Changing a minibinder against a KTSC domain-containing protein

The target was a KTSC domain-containing protein from Dehalococcoidia.

Target sequence: MTDWQLTATTIFCEDMNDEVTVILYKDGKTRCTGYDFFARMSADPKSKKALSGLKCDGPVCHRVSAYKEKIFSEEESSTEL

Starting binder sequence: SNHFLKIYKFLVSLRIRIKKDGKEHIFLNRVHVEIASDSEKEALIGAERIAMQVIKHDDEIREKAKNGEVEMEFELLN

Every structure and binding outcome here came from computer prediction rather than measurement.

1. The E42L change replaced a glutamate in the binder's first helix that had no stable contact with the target. Predicted affinity stayed near that of the starting design, which remained the running best. Leucine found no partner either, probably because the position lay too far from the target.

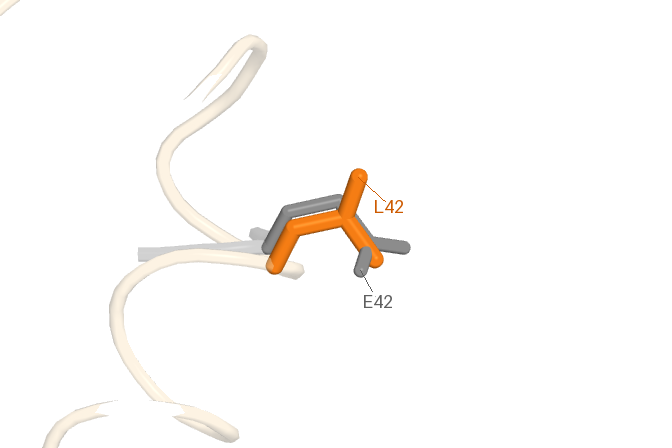
Binder change E42L has no target residue near enough to draw; close-ups show the old side chain in gray, the new one in orange and any target residues in blue. The close-ups each come from a single predicted structure, whose polar contacts are dashed; the text follows the consensus of the predictions, so the two can differ.

2. In the binder's second strand, L28R replaced a leucine that only grazed target Q5. The mutant was predicted to bind about as well as the running best and was not kept. Arginine made no lasting contact, although binder R30 gained a hydrogen bond to the backbone of target D3. The leucine had apparently contributed little.

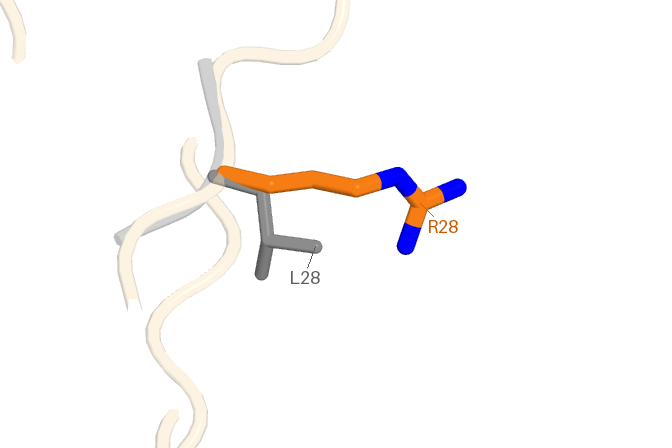
Binder change L28R is shown with no target residue in drawing range.

3. H32D altered a second-strand histidine that lay against target W4 and T7. Its backbone hydrogen-bonded to the backbones of target L6 and A8, and both its backbone and side chain bonded to target T7. The change was predicted to impair binding and was discarded. Aspartate retained the packing and backbone bonds but lost the side-chain bond. Holding a charge against tryptophan, partly away from water, may have been costly.

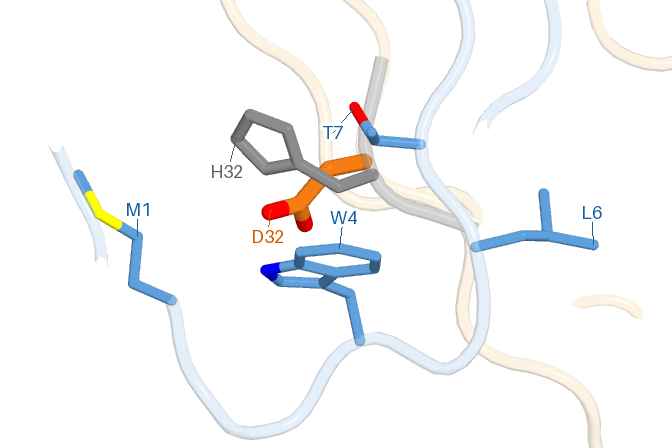
Binder change H32D is shown with target M1, W4, L6 and T7.

4. H32N exchanged the same histidine, beside target W4 and T7, for a neutral amide. Predicted affinity was essentially unchanged, and histidine stayed. Asparagine made the same contacts as aspartate, likewise lacking the side-chain bond to target T7. The comparison suggested that aspartate's charge, more than the missing bond, had caused its penalty.

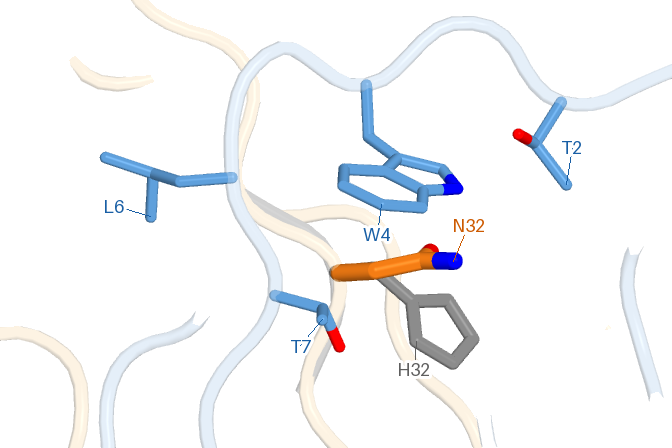
Binder change H32N appears beside target T2, W4, L6 and T7.

5. D59Q removed a charge in the binder's second helix that formed a salt bridge with target R31. The mutant was predicted to bind much as before and was set aside. Glutamine made no persistent target contact. The bridge may have offered little net benefit, as is common when water competes for both charges.

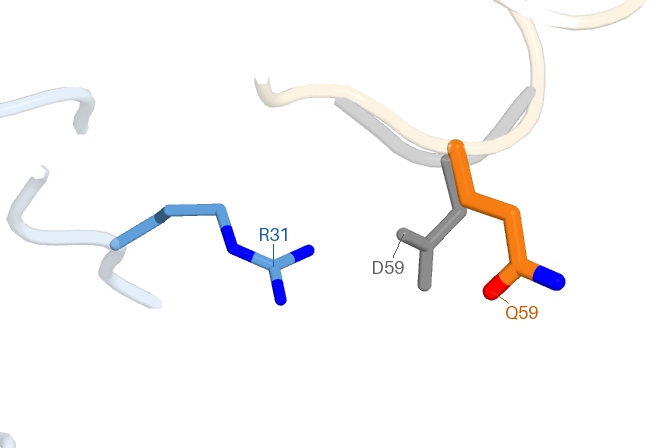
Binder change D59Q is shown with target R31.

6. H57Y replaced a first-helix histidine that rested on target T33 and D36, hydrogen-bonded to the latter, and bonded through its backbone to target R31. Predicted affinity held level, so the running best stood. Tyrosine kept the backbone bond and packing, added packing against target R31, and lost the bond to target D36. Gain and loss may have cancelled.

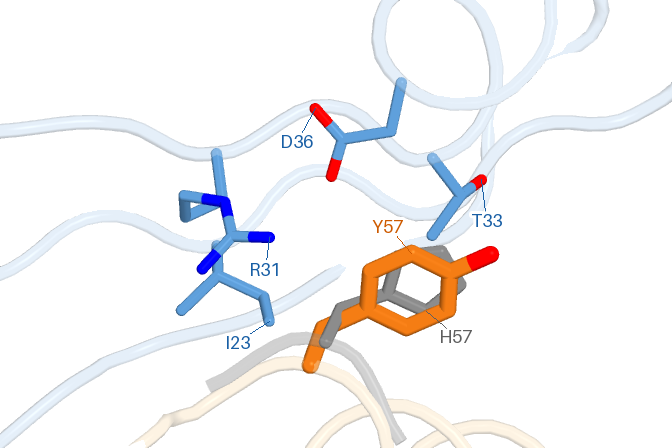
Binder change H57Y appears among target I23, R31, T33 and D36.

7. V54Y substituted tyrosine for a first-helix valine nestled against target L6 and I23. Predicted affinity fell sharply, and valine was retained. The mutant could not be placed reliably on the target, leaving its contacts unknown. A plausible explanation was that the bulky ring did not fit where a small nonpolar side chain had met the target's strands.

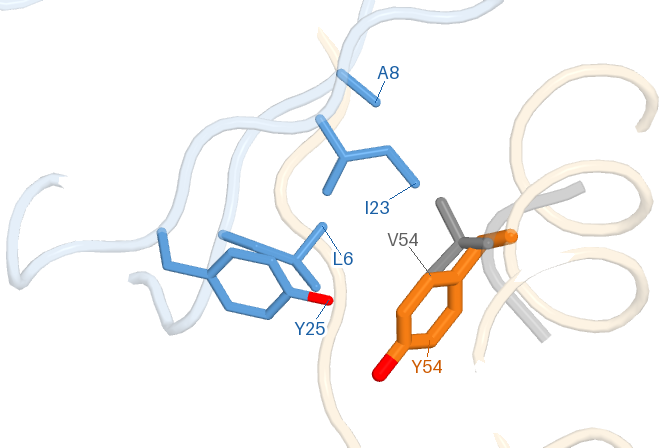
Binder change V54Y is shown with target L6, A8, I23 and Y25.

8. In the binder's first strand, K6R replaced a lysine with no regular target partner. The change had no appreciable effect on predicted binding and was dropped. Arginine preserved the charge and also stayed clear of the target, presumably leaving the interface undisturbed.

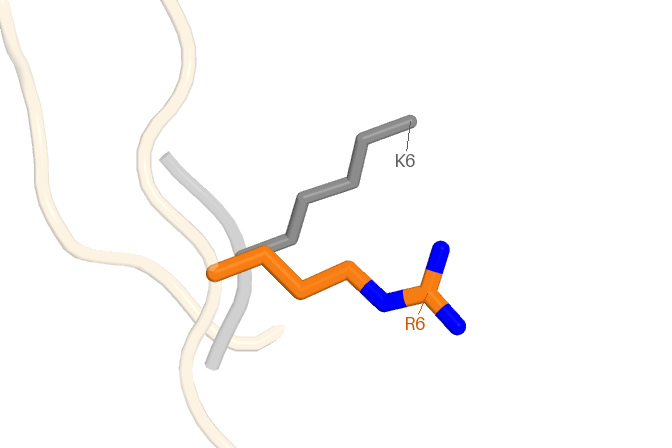
Binder change K6R is shown without target residues, none being close enough.

9. E34I replaced a second-strand glutamate that formed a salt bridge with target K70 but sat near the like charge of target E74. Its backbone hydrogen-bonded to target A8 and T9. Predicted affinity hardly moved, and glutamate stayed. Isoleucine preserved the backbone bonds, while binder H32 lost its side-chain bond to target T7. Removing an attraction and a repulsion together may have evened out.

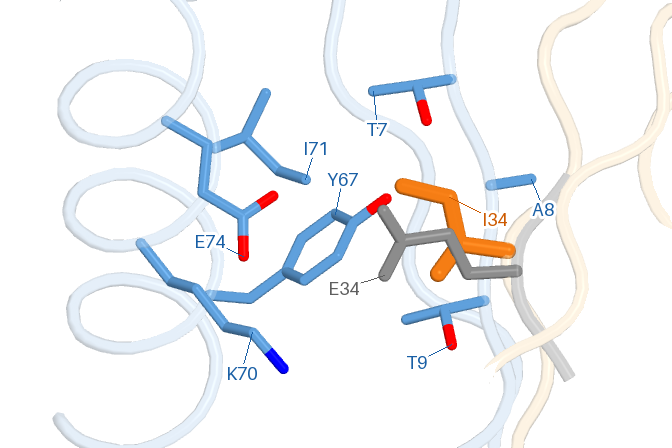
Binder change E34I appears with nearby target residues, including A8, T9, K70, I71 and E74.

10. H32L put leucine in place of the binder histidine that contacted target W4 and T7 and paired with the target's backbone. This change was predicted to improve binding, and the mutant became the running best. Leucine kept the packing and backbone bonds without the side-chain hydrogen bond, just as aspartate and asparagine had, so contacts alone did not explain the gain. Its nonpolar surface probably suited the target's tryptophan ring and threonine methyl group better.

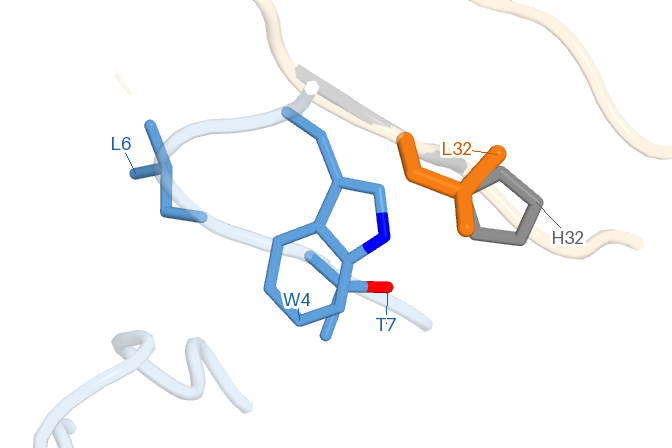
Binder change H32L is shown with target W4, L6 and T7.

11. With H32L in place, I50T replaced a first-helix isoleucine that leaned on target A8 and T9. Predicted affinity rose, and the running best now carried both changes. Threonine preserved that packing and added a hydrogen bond to target T10. Elsewhere, binder N29 settled against target Q5, and binder E34 against target I71. Threonine branches like isoleucine but is smaller and bears a hydroxyl, so the new bond and a closer fit may both have helped.

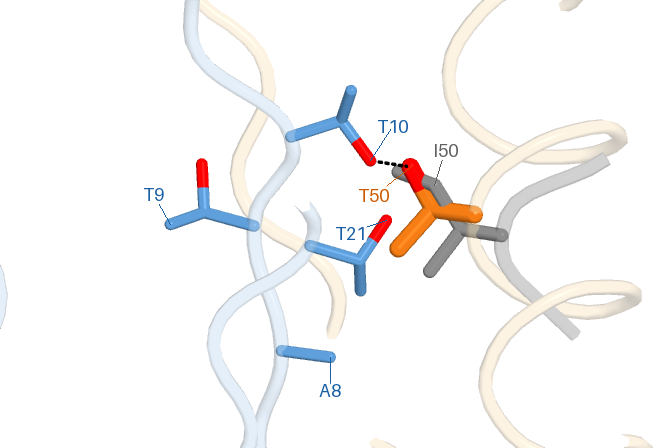
Binder change I50T appears beside target A8, T9, T10 and T21.

12. E69T altered a glutamate in the binder's third strand that did not consistently touch the target. The mutant was predicted to bind about as well as the running best and was not adopted. Threonine made no stable contact either. Binder N29 lost its packing on target Q5, suggesting that this contact mattered little.

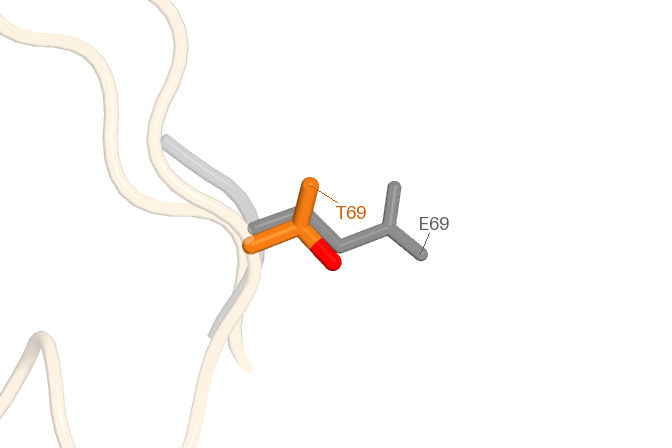
Binder change E69T is shown with no target residue near enough to include.

13. K19R exchanged a first-strand lysine, which lacked any lasting target contact, for arginine. Predicted binding was much the same, and lysine stayed. Arginine did not engage the target either, which likely explained the neutral result.

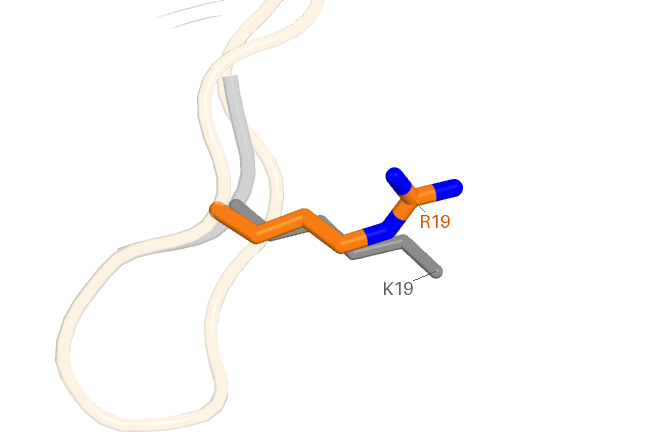
Binder change K19R appears with no target residue in drawing range.

14. Also in the binder's first strand, I7M replaced an isoleucine that merely brushed target K70. Predicted affinity remained level, and the change was not carried forward. Methionine touched the same lysine just as lightly, so its flexibility apparently added no useful packing.

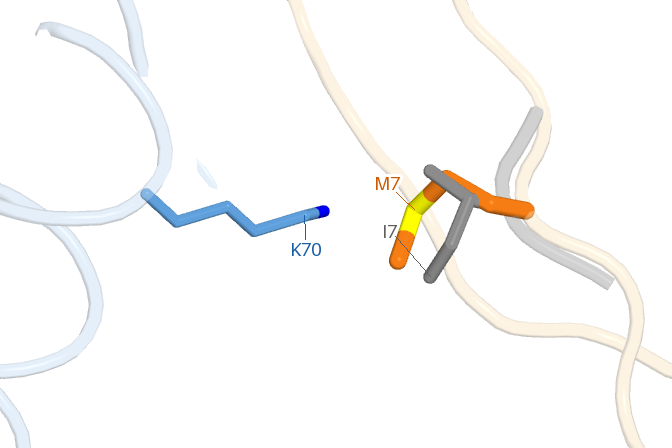
Binder change I7M is shown with target K70.

15. L32S replaced the binder's acquired leucine, which lay against target W4 and T7. The mutant was predicted to bind worse than the running best, so leucine remained. Serine kept the same partners and backbone bonds, while binder V54 gained packing on target L6 and binder E34 lost it on target I71. The small polar side chain probably covered the tryptophan less effectively.

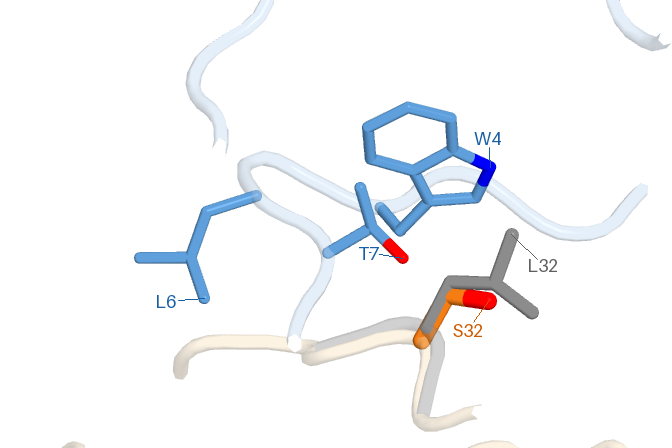
Binder change L32S appears beside target W4, L6 and T7.

16. N29F introduced phenylalanine in place of a second-strand asparagine that rested on target Q5. Predicted affinity showed no clear shift, and asparagine was kept. The ring only skimmed that glutamine, consistent with a peripheral position that offered it little nonpolar surface.

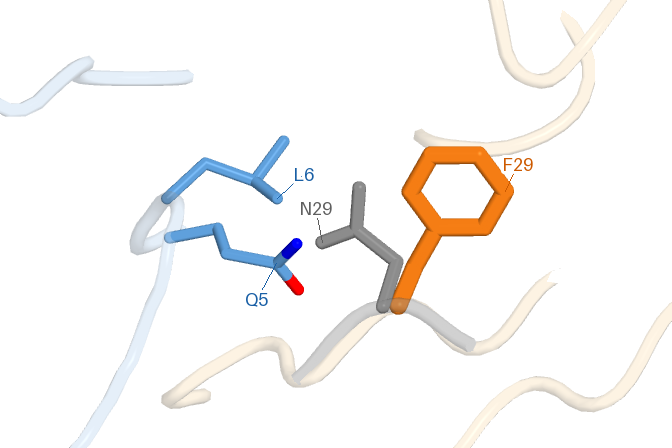
Binder change N29F is shown with target Q5 and L6.

The best design overall carried H32L and I50T and was predicted to bind far better than the starting design, with a confidently modelled interface.

Final binder sequence: SNHFLKIYKFLVSLRIRIKKDGKEHIFLNRVLVEIASDSEKEALIGAERTAMQVIKHDDEIREKAKNGEVEMEFELLN

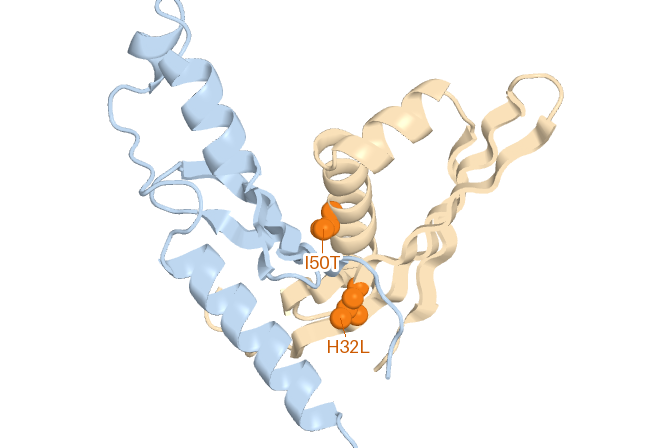
The final complex is shown with the target in pale blue, the binder in pale orange and the changed side chains, binder L32 and T50, as orange spheres.

Taken together, the predictions favored a binder whose second strand ran along target Q5 to T9, held by backbone hydrogen bonds from binder R30, L32 and E34. At binder position 32, facing target W4 and T7, they preferred nonpolar leucine. Asparagine only matched histidine in predicted affinity, aspartate fell below histidine, and serine fell below leucine.

The binder's first helix supplied the other main surface. There the predictions favored threonine at position 50, able to pack on target A8 and T9 while hydrogen-bonding to target T10, and compact, nonpolar valine over tyrosine at position 54, beside target I23. Binder Q53, H57 and D58 extended the contact to target T21, T33 and Y25, respectively; of these, only position 57 was varied, and it tolerated tyrosine.

The salt bridges from binder E34 and D59 could each be removed with little predicted effect, while those from binder K9 to target E74 and binder R49 to target E19 went untested. Changes outside the interface or at its fringe brought no predicted gain. The choices the predictions argued against were a negative charge or a very small polar side chain at binder position 32, and a bulky ring at binder position 54.